# Interface replacements in a minibinder against ribosomal protein bS6

The starting design was a helical minibinder of 69 residues, set mainly against the β-sheet of its target, the small ribosomal subunit protein bS6 from Actinomycetes. All structures and binding effects described here were computed, and none was measured.

Target sequence: MSVSTAPRHYELLLILDPNLDERTVSPSIDTFLNVIRQGGGSVENVDIWGKRRLAFEIRKNPEGIYAVIKVTAASATVDELDRQLNLNESVLRTKITRTPEKIRVRRTRNSKK

Starting design: SQDERDAETILFFAREARKGGFSEFIFEFLVAAYERRPRLFRREFRRFDPRLFREFERKYRARRRRAAQ

This is the structural model for those sequences.
């Protein structure tokens, strides 16, 4: 049986509790991302967009902190991350979507010495 | 660069919208991306799919009108 444990590219979209201190948001996200590292994956990018108004209130919050995160990990690792994110009360909404490989262009440096 | 990262993110959202429509969650991030980088967003999304971009704009204007009420 072929087992698909190969790392894939994922984009994680987060909306976080607007009451989090902006200086603590990045360390809090990094703590979640340890799930990725422990599973043998890598964190490619963390982009915190800051507090923004929501189109619809979530748990009486008219705002949320938006973050966009790119990771490379096995699907099982991403499933565990998703589970942990959904348990945390500071995470208002999350969505993890696999990125098509054409958007990520694997670039082996062609300077081979 | 930040422009390259932002453009990649915008195109990811636009591709998701073309594939599955403007779900509430994807639309929220599209709106955020648009308001964060309006010129870059218009350039990248319009180049990618001008018809879908016009649908986005129509929905965005409707959202802005409701929020103003």
């Amino acid at each position: 049986m072929s087992v698909s444990t190969a790392p894939r590219h994922y984009e994680l979209l987060l909306i976080l509790d607007p009451n989090l201190d902006e200086r603590t948001v990045s360390p809090s996200i990094d703590t979640f991302l340890n799930v990725i590292r422990q599973g043998g994956g890598s964190v490619e990018n963390v982009d915190i967009w800051g507090k923004r108004r929501l189109a619809f209130e979530i748990r009486k919050n008219p705002e949320g902190i938006y973050a966009v995160i790119k990771v490379t990990a096995a699907s099982a690792t991403v499933d565990e991350l998703d589970r942990q994110l959904n348990l945390n009360e500071s995470v208002l909404r999350t969505k993890i979507t696999r990125t098509p490989e054409k958007i990520r262009v694997r670039r082996t440096r062609n300077s081979k010495k | 660069s930040q422009d390259e990262r932002d453009a990649e993110t915008i195109l990811f959202f636009a591709r998701e919208a073309r594939k599955g429509g403007f779900s509430e969650f994807i639309f929220e991030f599209l709106v955020a991306a648009y308001e964060r980088r309006p010129r870059l967003f218009r350039r990248e999304f319009r180049r990618f799919d001008p018809r879908l971009f016009r649908e986005f704009e129509r929905k965005y204007r409707a959202r802005r009108r409701r929020a103003a009420q």

Helices 1 and 2 of the binder formed most of the interface. Their Phe13, Phe25 and Phe29 covered a hydrophobic patch that included target Leu13, Ile15, Trp49 and Val68, while binder Ala32, Ala33 and Arg36 gathered around Trp49. To one side, binder Glu24 and Glu28, with Arg63 from helix 4, met the target loop carrying Ala55 and Phe56.

Each candidate was built on, and compared with, the best design up to that point, called the template.

## E28N

Binding to the target was modelled for E28N, and the result was a large gain over the starting design. In helix 2, Glu28 had simply rested against target Ala55. Asn28 hydrogen-bonded to the backbone of target Ala55 and Phe56, touched Leu54, Phe56 and Tyr66, and bonded to Tyr66 through its own backbone. The short, neutral amide probably suited the loop because it can both donate and accept hydrogen bonds.

Binder Phe27 also settled onto the loop, and binder Glu16 formed a salt bridge with target Lys95, although binder Ala32 and Glu35 lost contact with target Arg52. This candidate became the template.

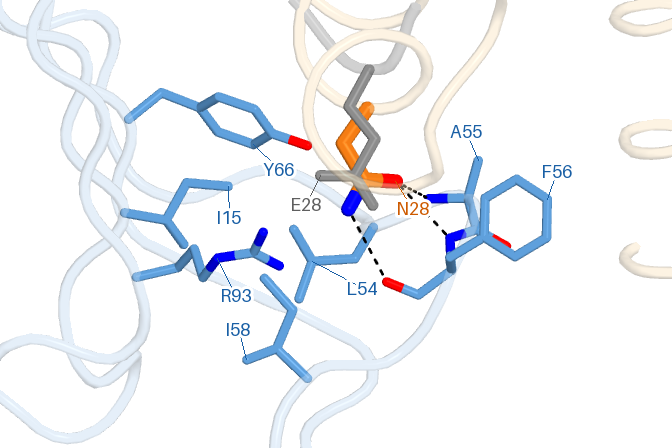
E28N, with the old side chain in gray, the new one in orange and target residues, including Leu54, Ala55, Phe56 and Tyr66, in blue. Each close-up shows one of several predicted models, with close polar atoms joined by dashes; some don't hold up in repeat predictions, and the text doesn't count them.

## A32Q

Versus the template, the A32Q candidate was predicted to be a far weaker binder. Ala32, in helix 2, had nestled against target Trp49 and Tyr66. With glutamine there, the binder could not be placed reliably, which suggested that a long polar side chain did not fit beside these rings.

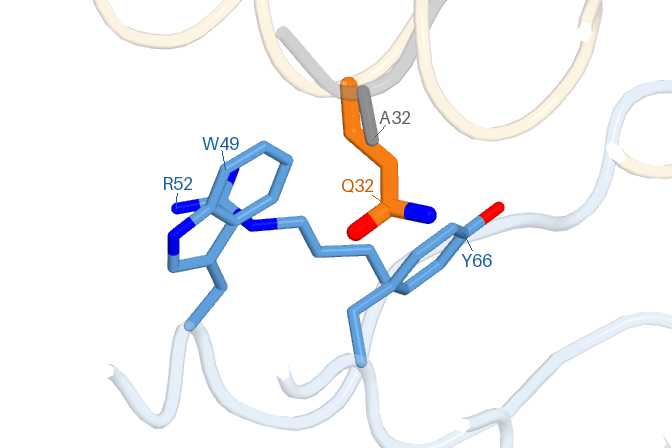
A32Q laid onto the template's pose, with target Trp49, Arg52 and Tyr66.

## A33V

A33V was computed to be detrimental to binding relative to the template. Both alanine and valine at this helix 2 position touched target Trp49, but binder Thr9 lost its hydrogen bond to target Lys70. The branched side chain may have nudged the neighbouring helix out of position.

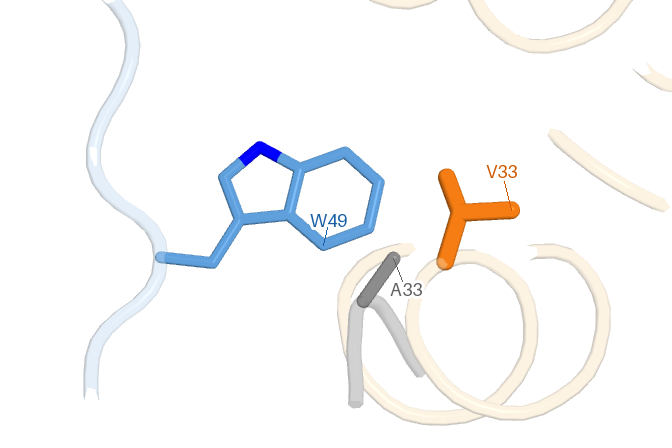
A33V beside target Trp49.

## R36L

The modelled grip of the R36L candidate on the target loosened sharply. Arg36, in helix 2, had lain against target Trp49 and formed a salt bridge with Asp47. Leucine kept the tryptophan contact and touched target Arg52 without bringing a like charge near it, but could not pair with Asp47. The salt bridge apparently mattered more than the repulsion removed.

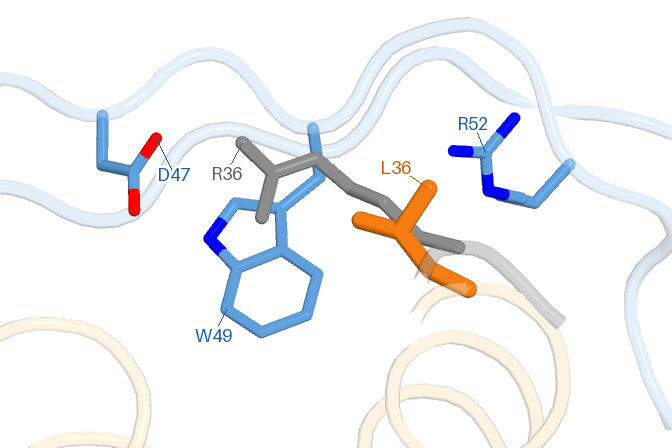
R36L with target Asp47, Trp49 and Arg52.

## A32V

Once A32V was made, the predicted interaction with the target was severely undermined. Valine kept alanine's contacts with target Trp49 and Tyr66 and also reached Arg52. Binder Arg63 gained contact with target Ala55, while binder Gln2 lost a hydrogen bond to target Asp47. These distant changes suggested that even modest bulk at position 32 shifted how the binder sat.

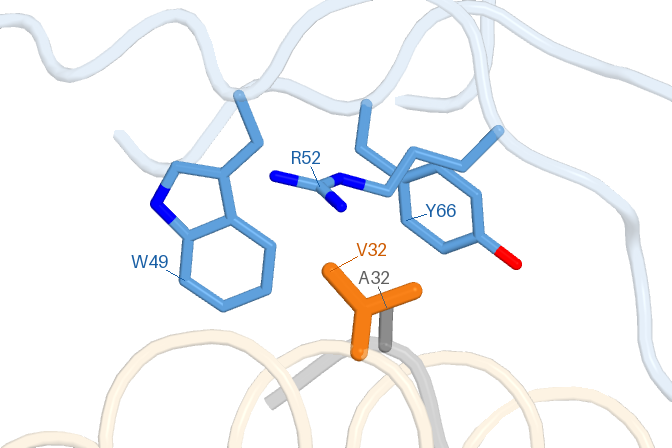
A32V among target Trp49, Arg52 and Tyr66.

## E24I+R63V

For E24I+R63V, the computed result was a loss of binding relative to the template. In helix 2, Ile24 touched target Phe56 as glutamate had. In helix 4, Val63 lay against target Ala55 and Phe56 but lacked arginine's hydrogen bond to the Ala55 backbone. Binder Val31 also reached Ala55. The added nonpolar contact may not have repaid the lost bond, though the effects of the two replacements could not be separated.

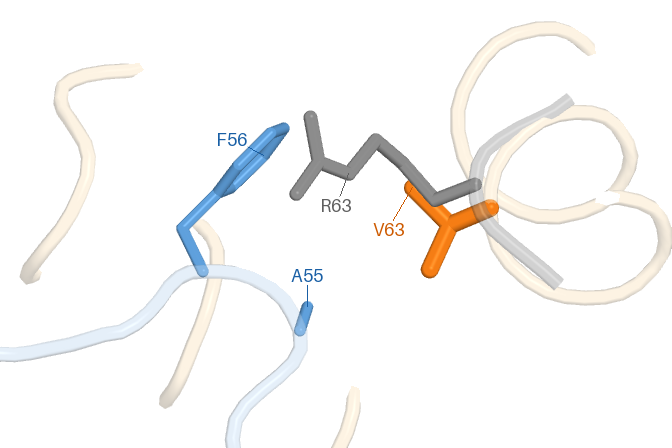
R63V beside target Ala55 and Phe56.

## A33W

Compared with the template, the A33W candidate was expected to bind far more weakly. Ala33 had sat directly against target Trp49, and with tryptophan in its place no dependable arrangement of the complex emerged. Together with the valine result, this pointed to a space with room for little more than a methyl group.

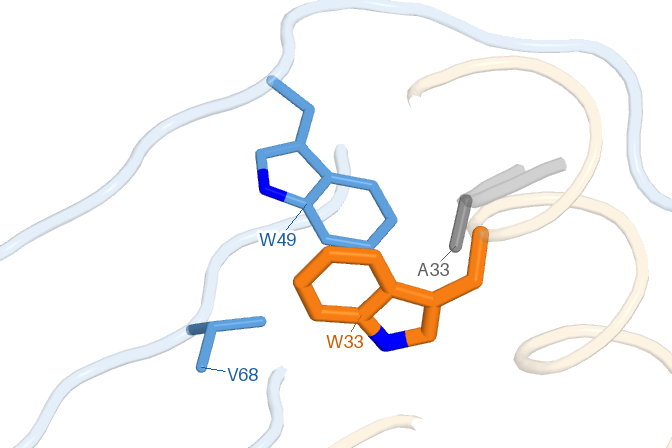
A33W with target Trp49 and Val68.

## D6L

D6L was predicted to harm binding relative to the template. Asp6, in helix 1, had been close to the like charge of target Asp47. Leucine removed that pairing and reached target Trp49, both seemingly useful changes. However, binder Gln2 lost its hydrogen bond to Asp47, which may have contributed to the loss.

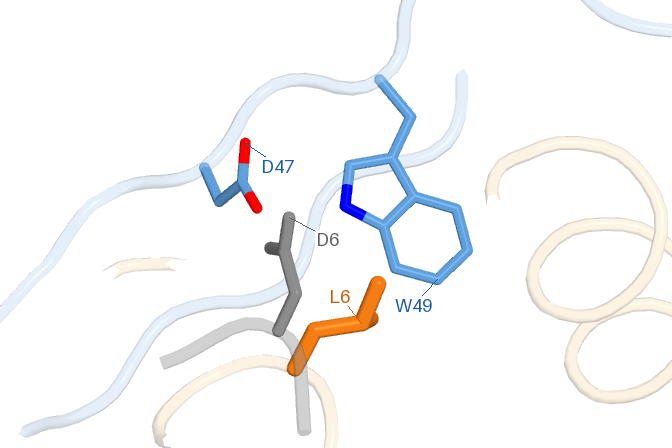
D6L near target Asp47 and Trp49.

## A32F

With A32F, the binder's computed hold on the target loosened greatly. An aromatic ring might have seemed a natural partner for target Trp49 and Tyr66, which alanine had touched, but the candidate had no well-defined position on the target. As with glutamine and valine, crowding was the likely cause.

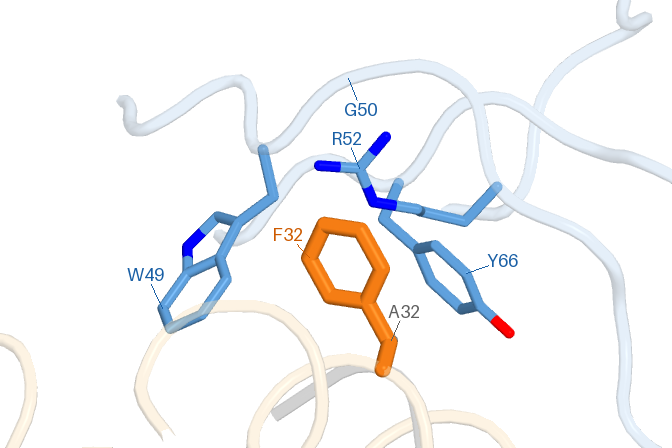
A32F with target Trp49, Gly50, Arg52 and Tyr66.

## N28L

Once N28L was introduced, the modelled interaction was badly undermined. Leucine touched target Ile15, Leu54, Ala55 and Phe56 and kept the main-chain bond to Tyr66, but its side chain could not make asparagine's hydrogen bonds to the loop. Binder Phe25 lost contact with target Ile15, binder Phe27 left target Phe56, and binder Arg63 no longer bonded to target Ala55. Since leucine and asparagine are fairly close in size, the polar amide appeared to be what this site needed.

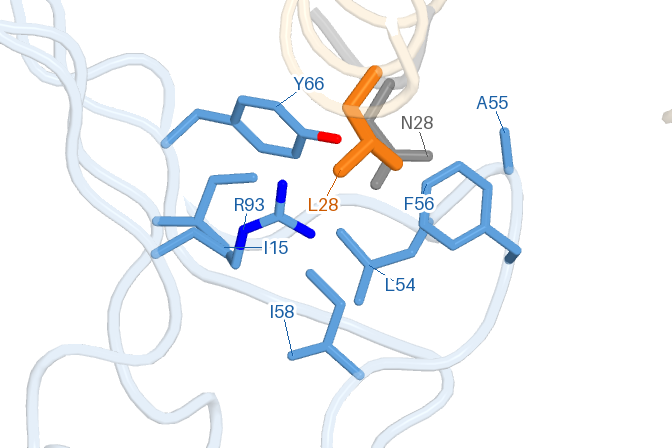
N28L with target Ile15, Leu54, Ala55, Phe56 and Tyr66.

## E8W+A32T

Binding was computed for E8W+A32T, and the result was a large loss relative to the template. Glu8, in helix 1, had only grazed target Lys102, whereas tryptophan lay against target Glu11, Lys70 and Thr99. Binder Thr32 kept alanine's contacts, reached target Arg52 and hydrogen-bonded to Tyr66. Yet target Asp47 lost both its hydrogen bond with binder Gln2 and its salt bridge with binder Arg36. The outcome matched the other enlargements at position 32, but Trp8 could also have contributed.

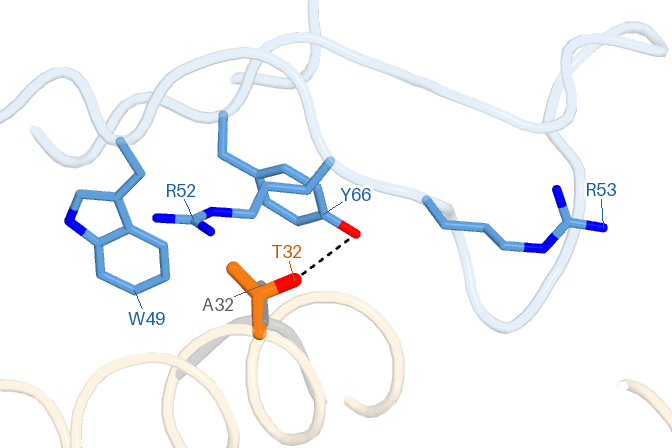
A32T with target Trp49, Arg52, Arg53 and Tyr66.

## E24L

Versus the template, the E24L candidate was predicted to be much the weaker binder. Leucine touched target Phe56 just as glutamate had, so the contacts did not explain the loss. Glutamate's charge may have suited the basic surroundings, as it had paired with target Arg93 in the starting design, though that bridge was not seen in the template.

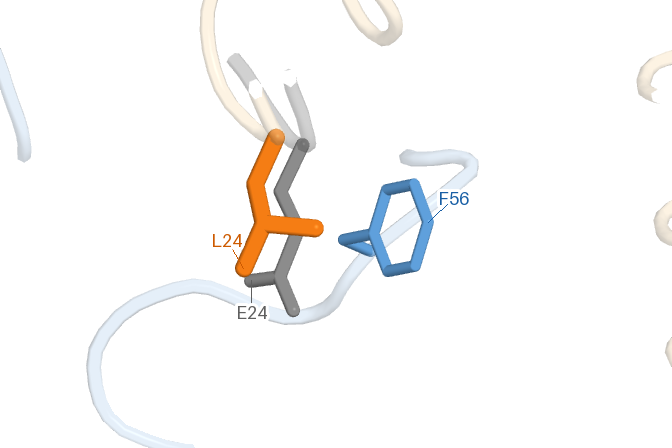
E24L beside target Phe56.

## F13Y+F29Q

F13Y+F29Q was expected to be highly detrimental to binding relative to the template. Phe13, in helix 1, had covered target Leu13 and Trp49, and Phe29, in helix 2, had spanned target Leu13, Leu14, Ile15, Tyr66 and Val68. The candidate yielded no trustworthy bound structure. Polar groups were probably costly to bury on this hydrophobic patch, although neither replacement was tried alone.

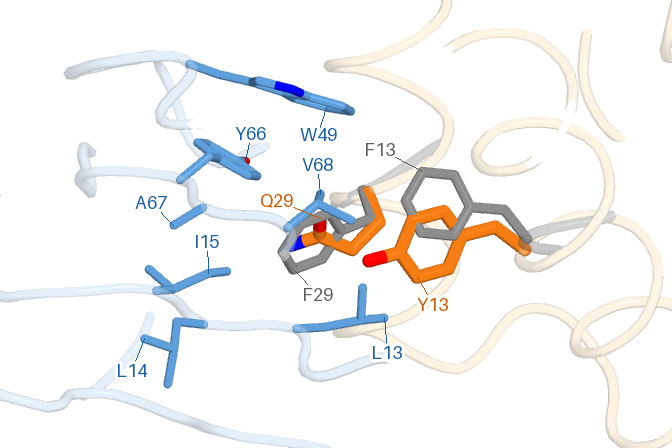
F13Y+F29Q laid onto the template's pose, with target Leu13, Ile15, Trp49, Tyr66 and Val68.

## F12V

The predicted grip of the F12V candidate on the target tightened. Phe12, in helix 1, had touched target Glu11, Leu13 and Thr97, and valine kept all but Leu13. Binder Arg5 gained packing and a main-chain hydrogen bond with target Lys70, so the smaller residue may have let helix 1 settle more comfortably.

The gain came despite binder Glu8 approaching the like charge of target Glu11, and despite lost packing of binder Asn28 against target Tyr66 and binder Phe29 against target Val68. The template now carried E28N+F12V.

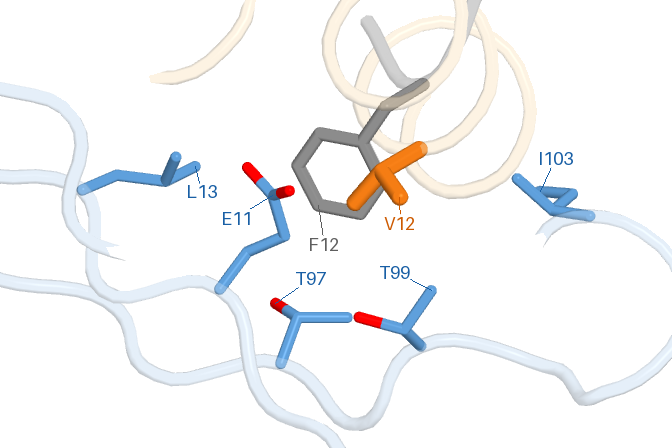
F12V with target Glu11, Leu13, Thr97, Thr99 and Ile103.

## E44D

Once E44D was made, the computed interaction was preserved at about the template's level. Glu44, in helix 3, had formed a salt bridge with target Arg106, while the shorter aspartate made no lasting contact. That peripheral bridge seemed to contribute little, and the template kept Glu44.

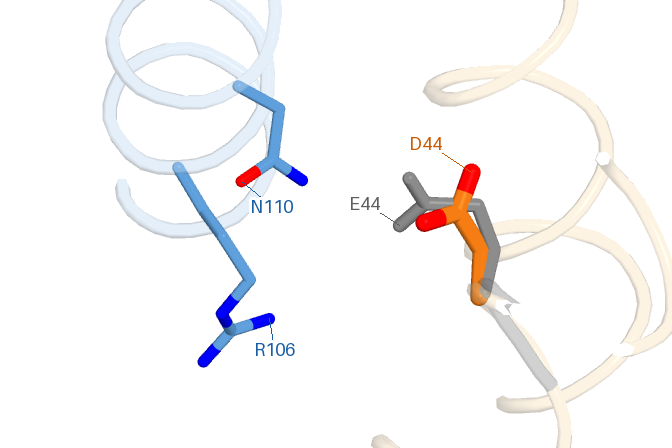
E44D with target Arg106 and Asn110.

## V12N+R63Y

Binding was modelled for V12N+R63Y, and the result was a gain over the template. Where Val12 had rested against target Glu11 and Thr97, asparagine hydrogen-bonded to Glu11 and Thr99, a plausible match for this polar part of the sheet. Binder Tyr63 stayed against target Ala55 but gave up arginine's hydrogen bond there and its contact with Phe56. Binder Thr9 exchanged packing against target Val68 for Glu11, and binder Phe29 regained Val68. Neither replacement could be credited alone, and both entered the template.

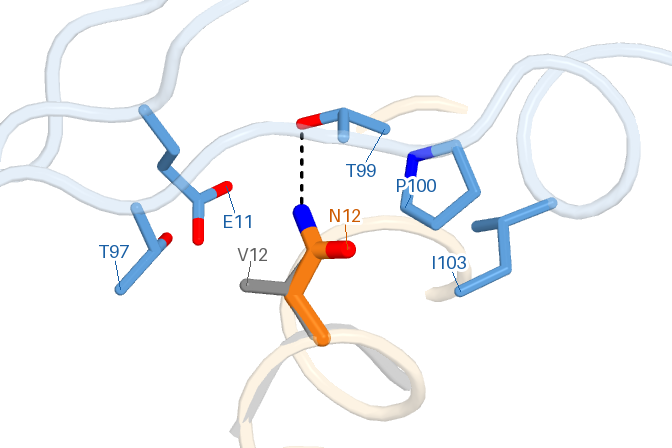
V12N with target Glu11, Thr97, Thr99, Pro100 and Ile103.

## I26L

Versus the template, the I26L candidate was predicted to be about an equally good binder. Ile26, in helix 2, had touched target Lys95, whereas leucine had no consistent partner. Binder Asn28 regained packing against target Tyr66, and binder Arg47 came near the like charge of target Arg107. These changes may have been minor or have offset one another, and Ile26 was retained.

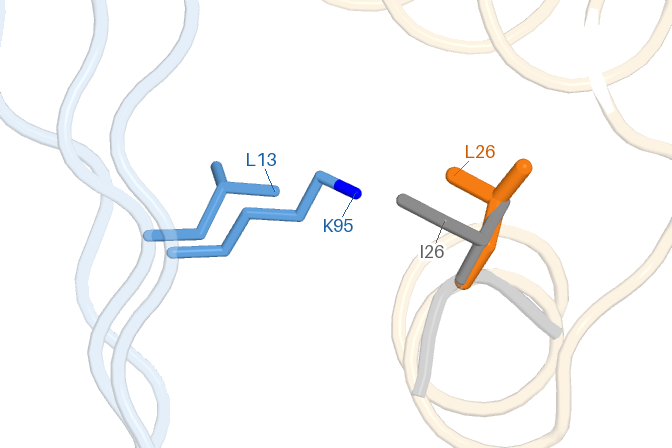
I26L with target Leu13 and Lys95.

## The final design

The best design overall carried F12N+E28N+R63Y relative to the start and was predicted to bind far better, with a confidently modelled interface.

Final sequence: SQDERDAETILNFAREARKGGFSEFIFNFLVAAYERRPRLFRREFRRFDPRLFREFERKYRAYRRRAAQ

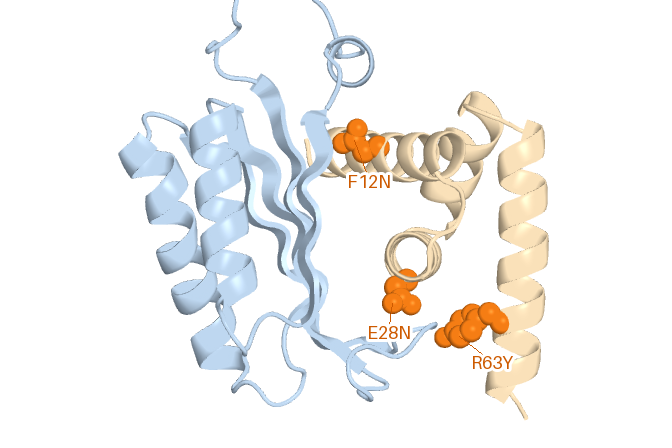
The final complex, with the target in pale blue, the binder in pale orange and the side chains that differ from the start as orange spheres.

## What bS6 wanted from a binder

The predictions favored a hydrophobic centre, with binder Phe13, Phe25 and Phe29 over the patch around target Leu13 and Ile15, although Phe25 was never varied. Beside target Trp49, they favored alanine at binder positions 32 and 33, and arginine at 36 to reach target Asp47. Position 28 did best with a short amide that could bond to the backbone of target Ala55 and Phe56. Position 12 preferred something smaller than phenylalanine, and the best combination placed asparagine there with tyrosine at 63.

The changes to avoid were added bulk at 32 or 33, greater polarity at 13 and 29 together, and leucine in place of binder Asp6, Glu24, Asn28 or Arg36. Conservative replacements at 26 and 44 made little difference. Overall, predicted binding appeared to depend more on close fit and well-placed polar groups than on extra nonpolar contact.